# Editing an antibody Fv against a PadR regulator domain

The N-terminal domain-containing PadR transcription regulator from Enterococcaceae posed a problem of mixed chemistry. On the largely helical site considered here, lysines and acidic residues lay among leucines, a valine and a tyrosine. Covering nonpolar side chains generally helps binding, but taking water away from the charges beside them is costly unless they find new partners.

Target sequence: MKSNQLPLTETVFYLLIAFSEPIYGYLAIKKIEELSQREVRIAAGTMYGAIENFLKLDMLQQLSSNNERRKIYQTTKYGKQILEAEVLRMQHCINIFDSNNRGEKNEETI

Starting Fv: VH: EVQLVESGGGLVQPGGSLRLSCAASGYTFSSYDIHWVRQAPGKGLEWIGGILRRIDYPIFSPKFKGRFTISADTSKNTAYLQMNSLRAEDTAVYYCARDSKYSYFDYWGQGTLVTVSS VL: DIQMTQSPSSLSASVGDRVTITCRASSSYVGNDVHWYQQKPGKAPKLLIYSASNLQSGVPSRFSGSRSGTDFTLTISSLQPEDFATYYCQQSWARRTFGQGTKVEIK

Co-folded model of the target and the binder:
Amino acid sequence: MKSNQLPLTETVFYLLIAFSEPIYGYLAIKKIEELSQREVRIAAGTMYGAIENFLKLDMLQQLSSNNERRKIYQTTKYGKQILEAEVLRMQHCINIFDSNNRGEKNEETI
Amino acid sequence: EVQLVESGGGLVQPGGSLRLSCAASGYTFSSYDIHWVRQAPGKGLEWIGGILRRIDYPIFSPKFKGRFTISADTSKNTAYLQMNSLRAEDTAVYYCARDSKYSYFDYWGQGTLVTVSS
Amino acid sequence: DIQMTQSPSSLSASVGDRVTITCRASSSYVGNDVHWYQQKPGKAPKLLIYSASNLQSGVPSRFSGSRSGTDFTLTISSLQPEDFATYYCQQSWARRTFGQGTKVEIK
Repeated sequence: MKSNQLPLTETVFYLLIAFSEPIYGYLAIKKIEELSQREVRIAAGTMYGAIENFLKLDMLQQLSSNNERRKIYQTTKYGKQILEAEVLRMQHCINIFDSNNRGEKNEETI
Repeated sequence: EVQLVESGGGLVQPGGSLRLSCAASGYTFSSYDIHWVRQAPGKGLEWIGGILRRIDYPIFSPKFKGRFTISADTSKNTAYLQMNSLRAEDTAVYYCARDSKYSYFDYWGQGTLVTVSS
Repeated sequence: DIQMTQSPSSLSASVGDRVTITCRASSSYVGNDVHWYQQKPGKAPKLLIYSASNLQSGVPSRFSGSRSGTDFTLTISSLQPEDFATYYCQQSWARRTFGQGTKVEIK
């Protein structure tokens, strides 16, 4: 695995998922609370700081025009590739744990 | 103009190995991902995997893990599909395809036939 | 992974008919990341519709795509003889998954 972006923090992971469909930035916090079953709560300042960084890294794109008060964002192809790599990394971790517990020949790979 | 040309198909015995090549031209090779898709005779399209060029990361359908590997050589503008432990059910036409900015396959090669038969 | 369930598996229709092909994603995370391809016998697939509803350049305007939730539809408003082909949907949100295909035959 050759990505300097991995592993993702929990905040980065959920934000990239929340923006998988086009959504207003301010609605992402509620979406993450729902997706995480209220386990993940992100302060608005933290979210907007992350959005700024995602835009610089080309992990998020703004779909709304600059003259609109509320911004619509969506995870880019690159952001989705980072998510996919993280999911594969986590699945490998799960497979390792399962194999140690059972001695199984589970061959799920990354 | 963008062109993708597969080669390396042919007849191979069960348990054998084969490496397919996808020669790319007409665009900056390192800027776009390359994927492999196969189609068994009379069957539908099946995604095998791809090489994500921006992060140098291979992704695969879980079905093919451990048997196939995907690589790219920028100096030759060529992607490769290495197939090992081949079985009769791997008989198919193998396509390479370029993945667009929005993750649809905008250019496809003509395909190369792989036949796995004793 | 995300499954794409395509229906019908085949159909026959007359020139001029309106044809509708449906694809259902197993997850709402796909969003608009569903694409449609046409494949004629002995040929590589050709992109028709990308991102649910966008018509690819050079594709006749009788083709259109739409989304309702996790249901995606390819419509041919007036079937032509050259539209005899197999059609595939494909999601690109997580890995890539094709539907099983719909063969369209002209009566």

Residues are numbered sequentially along each chain, without an antibody numbering scheme. All structures and binding effects here were predicted by a model, and none is an experimental finding. A script chose the edits and applied them to the best design so far, called the working design. The starting Fv could not be placed reliably on the target.

## Heavy Y57L

Heavy Y57L, in CDR-H2, greatly improved predicted binding. The Fv now took a defined position, with heavy Leu57 against target Met1, Ala85 and Leu88. A smaller aliphatic side chain may have suited this nonpolar patch better than a phenol, although there were no reliable tyrosine contacts for comparison. This became the working design.

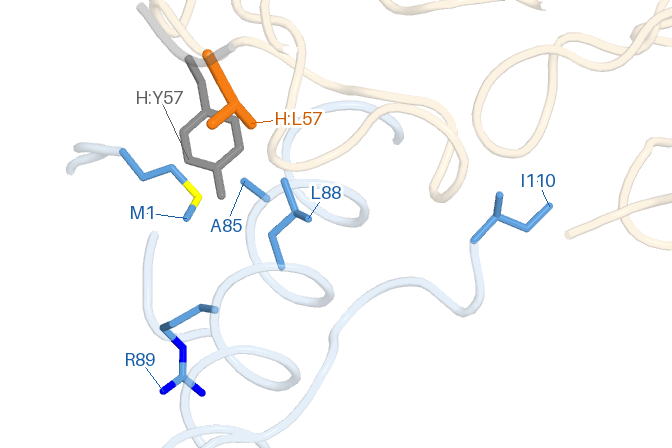
Heavy Y57L is shown with the old side chain in gray, the new one in orange, and target residues including Met1, Ala85 and Leu88 in blue. The close-ups each come from a single predicted structure, whose polar contacts are dashed; some don't hold up in repeat predictions, and the text doesn't count them.

## Heavy L52I

Heavy L52I, in CDR-H2, was strongly disfavored by the calculation and was dropped. Heavy Leu52 had rested against target Gln81, whereas the isoleucine design had no dependable placement. The two residues are isomers, so shape was the likely cause: isoleucine branches closer to the backbone.

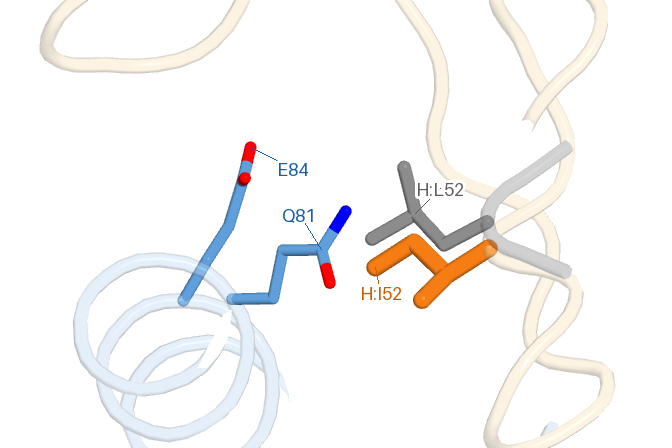
Heavy L52I is shown with target Gln81 and Glu84.

## Heavy R54S

With heavy R54S, predicted affinity was much lower, and the working design stood. Heavy Arg54 in CDR-H2 had packed against target Asp58 and Tyr78 and formed a salt bridge with the aspartate. Serine has neither the reach nor the charge for this, which may explain why no clear complex emerged.

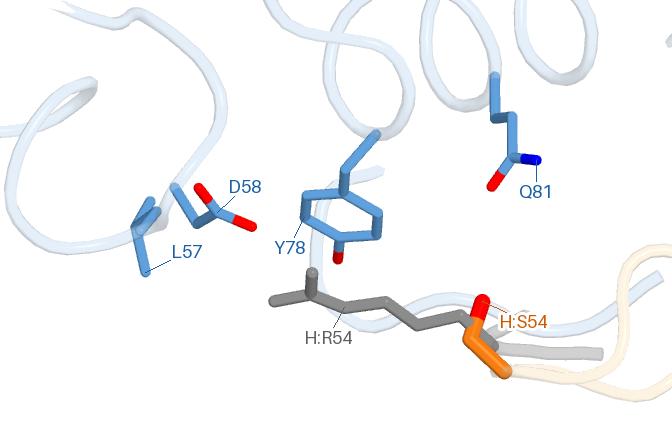
Heavy R54S is laid onto the earlier design's pose beside target Leu57, Asp58, Tyr78 and Gln81.

## Heavy R54Y and S103A, light S28G

The design with heavy R54Y, heavy S103A and light S28G was far less likely to bind, by the model, and was discarded. Its position on the target was uncertain. Heavy Ser103 and light Ser28 had only grazed target Lys77 and Glu21, respectively. Losing the arginine's salt bridge to target Asp58 was therefore the simplest explanation, though no edit was isolated.

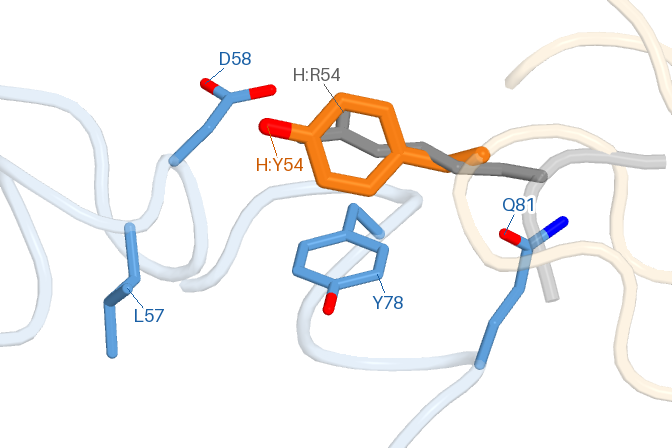
Heavy R54Y is shown with target Leu57, Asp58, Tyr78 and Gln81.

## Light Y29G

Light Y29G, in CDR-L1, improved predicted binding and was carried forward. The tyrosine had lain against target Leu35, while glycine made no lasting contact. Light Ser92 and Trp93 gained backbone hydrogen bonds to target Lys80. Meanwhile, light Asp33 lost its salt bridge to that lysine, and light Arg95 lost its backbone hydrogen bond to target Glu84. Removing the ring may have let the loops resettle, but this exchange of contacts did not clearly explain the gain.

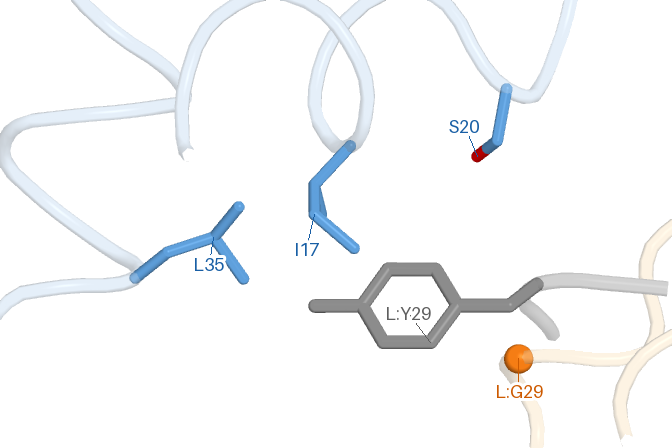
Light Y29G is shown with target Ile17, Ser20 and Leu35.

## Heavy D33S, L57E and K101Y

Together, heavy D33S, L57E and K101Y sharply reduced predicted binding and were not kept. The model no longer settled on a complex. Heavy Asp33 in CDR-H1 had formed a salt bridge with target Lys77 and a hydrogen bond to Gln81, while heavy Lys101 had only brushed Lys77. Heavy Leu57 had covered target Ala85 and Leu88, where a glutamate would probably be costly to bury. The three effects could not be separated.

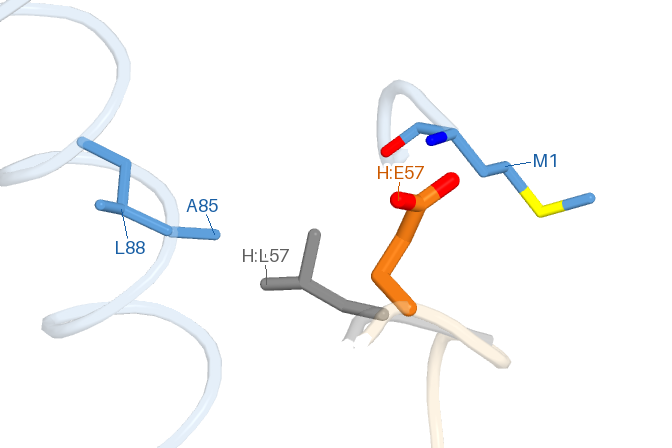
Heavy L57E is overlaid on the earlier design's pose near target Met1, Ala85 and Leu88.

## Heavy D56V, light G31H

Predicted affinity was lower with heavy D56V and light G31H, so both were dropped. Heavy Asp56 had packed against target Met1, a contact that valine did not maintain. Light His31 hydrogen-bonded to target Ser20 and Glu21 and lay against the latter, which glycine had hardly reached. These added contacts did not yield a better design, and either edit could have carried the cost.

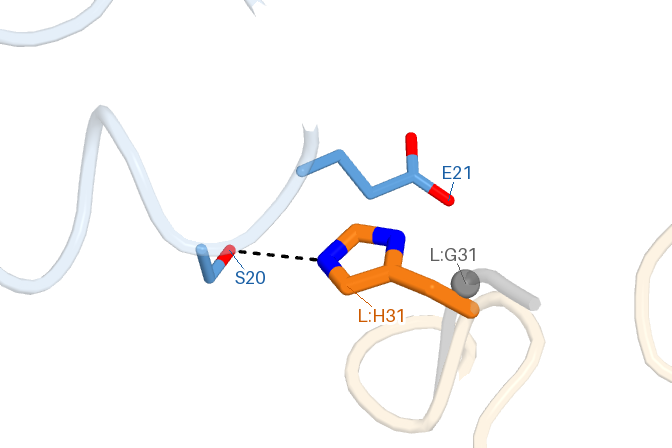
Light G31H is shown with target Ser20 and Glu21.

## Heavy R54P

The heavy R54P design was predicted to bind much more weakly and was set aside. It had no reliable bound arrangement. Proline could not reproduce the arginine's salt bridge to target Asp58 or its long reach to Tyr78, and it may also have strained the CDR-H2 backbone.

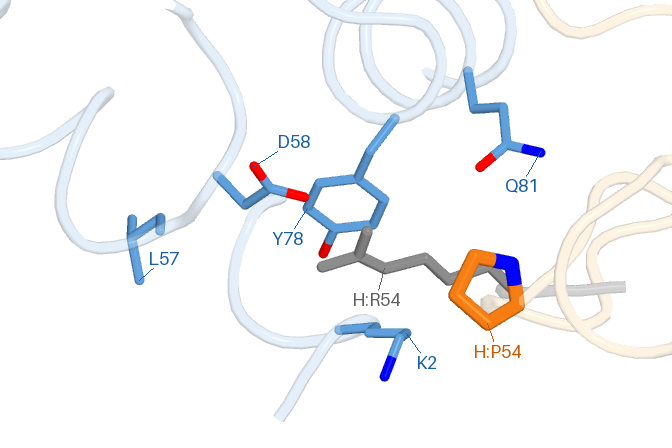
Heavy R54P is shown with target residues including Asp58, Tyr78 and Gln81.

## Heavy S100T, light S28F

The calculation disfavored heavy S100T with light S28F, and neither was retained. In CDR-H3, threonine preserved the serine's backbone hydrogen bond to target Lys77. In CDR-L1, phenylalanine found no steady partner where serine had skimmed target Glu21. These small contact changes did not account for the decline.

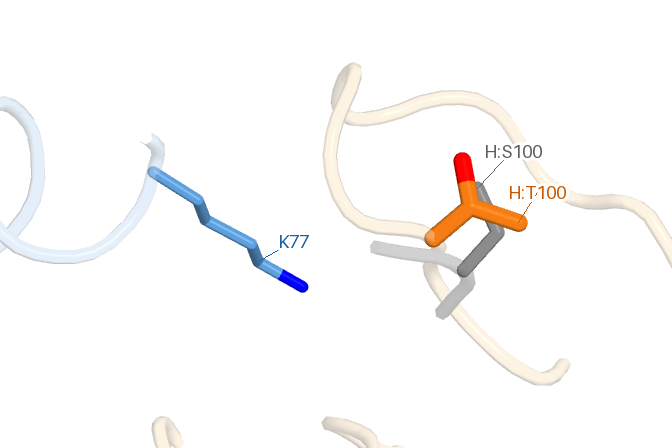
Heavy S100T is shown with target Lys77.

## Heavy K101S, light A94F

Heavy K101S with light A94F gave higher predicted affinity, and both entered the working design. In CDR-L3, light Ala94 had scarcely met target Lys80, whereas phenylalanine spread across target Glu84, Val87 and Leu88. Heavy Ser101, like the lysine before it, only grazed target Lys77.

Light Asp33 recovered its salt bridge to target Lys80, light Arg95 recovered its backbone hydrogen bond to Glu84, and light Trp93 gained packing on Leu83. The backbone bonds from light Ser92 and Trp93 to target Lys80 disappeared. Covering more nonpolar surface was a plausible benefit, but removing a positive charge near target Lys77 could also have helped.

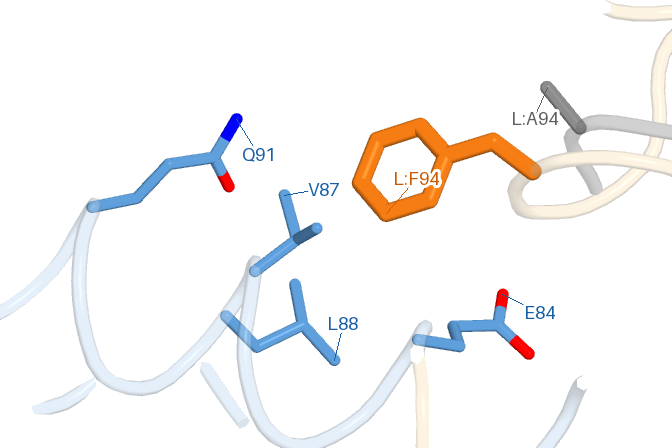
Light A94F is shown with target Glu84, Val87, Leu88 and Gln91.

## Heavy Y104D, light N54S and F94L

Predicted binding was greatly reduced by heavy Y104D with light N54S and F94L, and the set was rejected. Neither heavy position 104 in CDR-H3 nor light position 54 in CDR-L2 held a steady target contact, before or after. Light Leu94 lay against target Lys80 and Glu84, giving up the ring's contacts with Val87 and Leu88.

Heavy Leu57 gained packing on target Leu88, and heavy Ile59 on Glu84, while light Arg95 exchanged its backbone bond to Glu84 for a salt bridge. Losing the aromatic ring may have outweighed these gains, although indirect effects of the other edits remained possible.

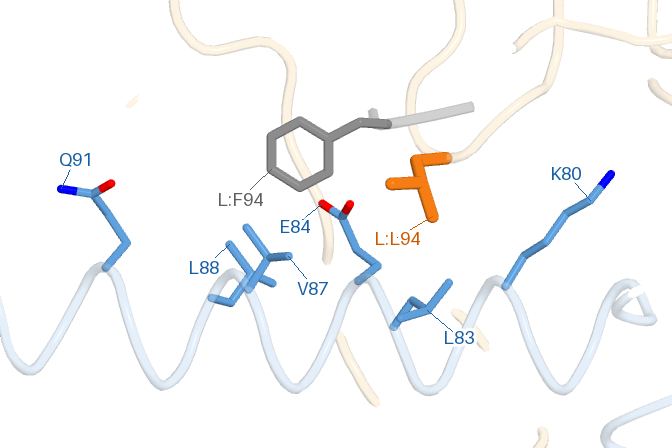
Light F94L is shown with target residues including Lys80, Glu84, Val87 and Leu88.

## Heavy I55H and S103D, light N32R

Heavy I55H, heavy S103D and light N32R made the Fv far less likely to bind, by the model, and were abandoned. No trustworthy placement remained. Heavy Ile55 in CDR-H2 had nestled against target Tyr78 and Gln81, where a flat, more polar histidine may have fitted poorly. Heavy Ser103 and light Asn32 had made only marginal contact with target Lys77 and Glu21, but the new charges could also have mattered.

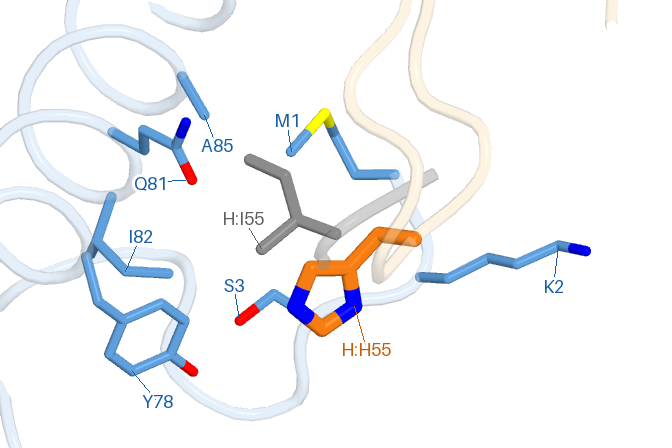
Heavy I55H is laid onto the earlier design's pose among target residues including Tyr78, Gln81 and Ile82.

## Heavy R54K and P58E

Heavy R54K and P58E left predicted binding essentially unchanged, so the working design stayed as it was. Lysine kept both the salt bridge to target Asp58 and the packing on Tyr78. Heavy Glu58 lost the proline's faint contact with target Ile110. Set beside the serine, tyrosine and proline designs, this suggested that heavy position 54 needed a long, positive side chain.

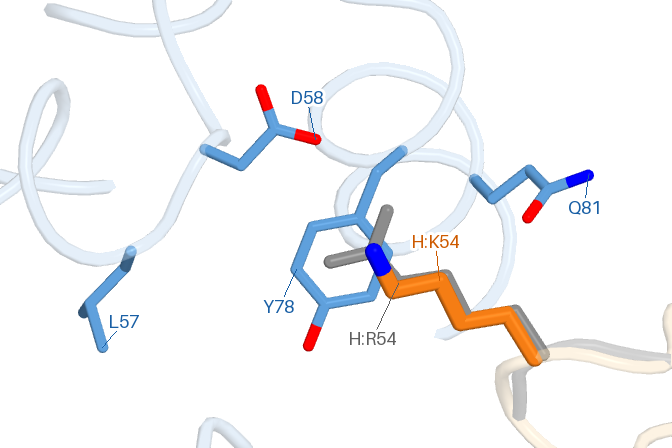
Heavy R54K is shown with target Leu57, Asp58, Tyr78 and Gln81.

## Heavy D33L and I55W, light W93Y

The combination of heavy D33L, heavy I55W and light W93Y was strongly disfavored by the calculation and went no further. The complex became ill-defined. Leucine removed the heavy Asp33 carboxylate that had engaged target Lys77 and Gln81, and tryptophan added bulk where heavy Ile55 had met Tyr78 and Gln81. Tyrosine shrank the light Trp93 ring that had covered target Ser20, Lys80 and Leu83. Any of these could have contributed.

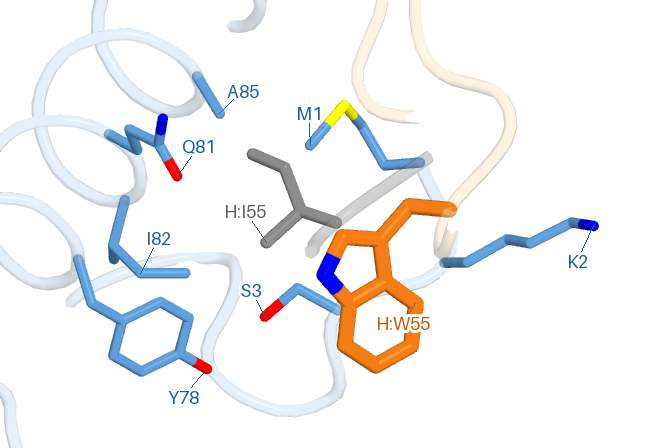
Heavy I55W is overlaid on the earlier design's pose with target residues including Tyr78, Gln81 and Ile82.

## Heavy D33V and S101D, light F94Y

With heavy D33V, heavy S101D and light F94Y, predicted affinity was about the same, and the edits were not adopted. Heavy Val33 lost the bonds to target Lys77 and Gln81, while heavy Asp101 packed against Lys77, which serine had only brushed. Light Tyr94 still covered target Val87 and Leu88, though no longer Glu84.

Heavy Leu52 gained packing on target Glu84, heavy Ile59 gained it on Leu88, and heavy Arg54 added a backbone hydrogen bond to Gln81. Heavy Ile55 left target Gln81, and heavy Asp99 and Ser100 lost their bonds to Lys77. Heavy Asp33 was thus replaceable in this setting, perhaps because the new aspartate kept a negative charge near the lysine.

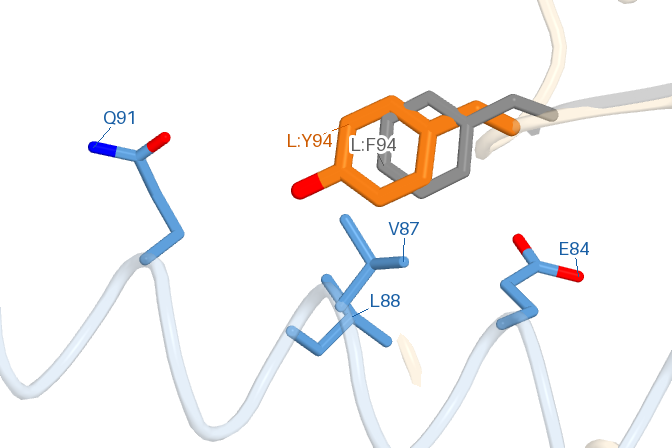
Light F94Y is shown with target Glu84, Val87, Leu88 and Gln91.

## Heavy I55Y and D56V

The design carrying heavy I55Y and D56V was predicted to bind far more weakly and was discarded. Heavy Ile55 had contacted target Tyr78 and Gln81, and heavy Asp56 had lain against Lys2, but the edited Fv could not be positioned with confidence. Every ring tried at heavy position 55 had now accompanied a large loss. This suggested crowding, although none had been tested alone.

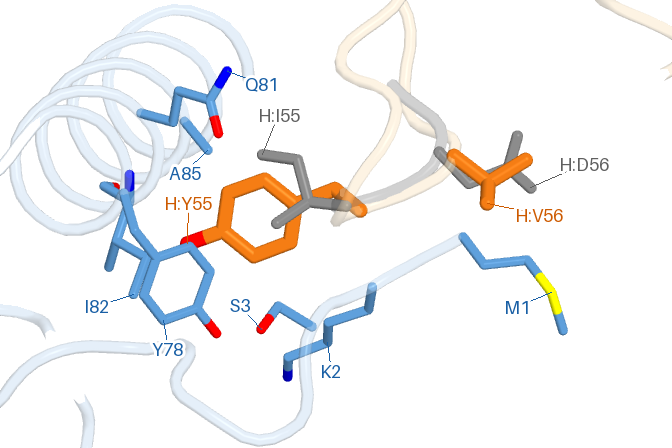
Heavy I55Y and D56V are shown with target residues including Met1, Lys2, Tyr78 and Gln81.

## Heavy Y102D and Y104D, light R95L

Heavy Y102D and Y104D with light R95L improved predicted binding and were kept. Neither CDR-H3 position made a persistent target contact as tyrosine or aspartate. Light Leu95 retained the backbone hydrogen bond to target Glu84, and neighboring light Arg96 gained a salt bridge to it.

That new pair may have helped, as may a more negative Fv facing target Lys77 and Lys80, but no single edit could be credited. Heavy Y104D had also appeared in the much poorer design with light N54S and F94L, so that loss more likely came from the light chain.

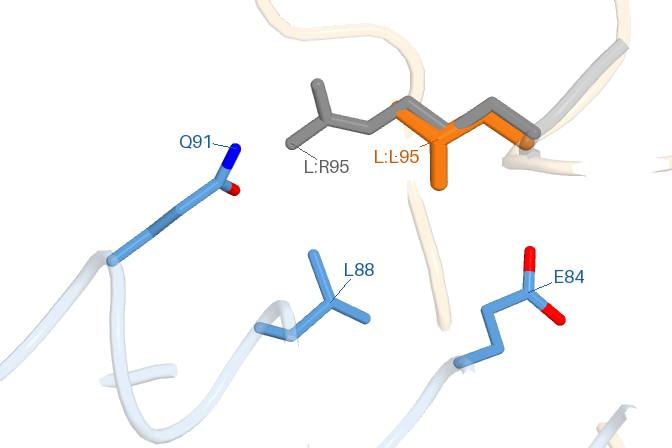
Light R95L is shown with target Glu84, Leu88 and Gln91.

## The resulting Fv

This last design was the best overall, with predicted binding greatly improved over the start. It carried heavy Y57L, K101S, Y102D and Y104D, and light Y29G, A94F and R95L.

Final Fv: VH: EVQLVESGGGLVQPGGSLRLSCAASGYTFSSYDIHWVRQAPGKGLEWIGGILRRIDLPIFSPKFKGRFTISADTSKNTAYLQMNSLRAEDTAVYYCARDSSDSDFDYWGQGTLVTVSS VL: DIQMTQSPSSLSASVGDRVTITCRASSSGVGNDVHWYQQKPGKAPKLLIYSASNLQSGVPSRFSGSRSGTDFTLTISSLQPEDFATYYCQQSWFLRTFGQGTKVEIK

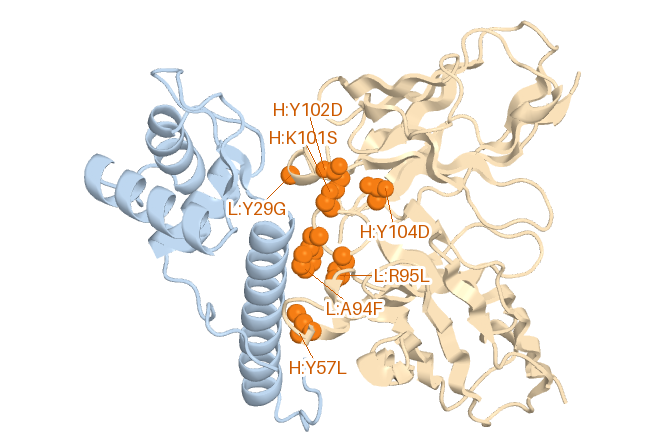
The whole final complex is shown with the target in pale blue, the binder in pale orange, and side chains that differ from the start as orange spheres.

## What the predictions favored

The final interface was confidently modelled, with CDR-H2 and CDR-L3 supplying the packing. In the heavy chain, the predictions favored aliphatic side chains: Leu52 against target Gln81, Ile55 against Tyr78 and Gln81, and Leu57 against Ala85. Heavy Ile59, never edited, covered target Leu88. In the light chain, they favored an aromatic ring at position 94 over target Val87 and Leu88, next to light Trp93 on target Ser20, Lys80 and Leu83.

Complementary charges accompanied this packing. The clearest preference was for arginine or lysine at heavy position 54, opposite target Asp58. Heavy Asp33 and Asp99 paired with target Lys77, light Asp33 with Lys80, light Arg96 with Glu84, and light framework Arg67 with Glu21. Heavy Ser100 and light Leu95 added backbone hydrogen bonds, and heavy framework Lys65 bonded to the backbone of target Thr109. Most of these polar contacts were not tested individually.

The predictions argued against a short or uncharged residue at heavy position 54 and against isoleucine at heavy 52. Less certainly, because the edits came in groups, they disfavored rings at heavy 55, an acid at heavy 57 and leucine at light 94. Overall, they favored closely fitting nonpolar side chains on the target's helical face, with opposite charges near its lysines and acids.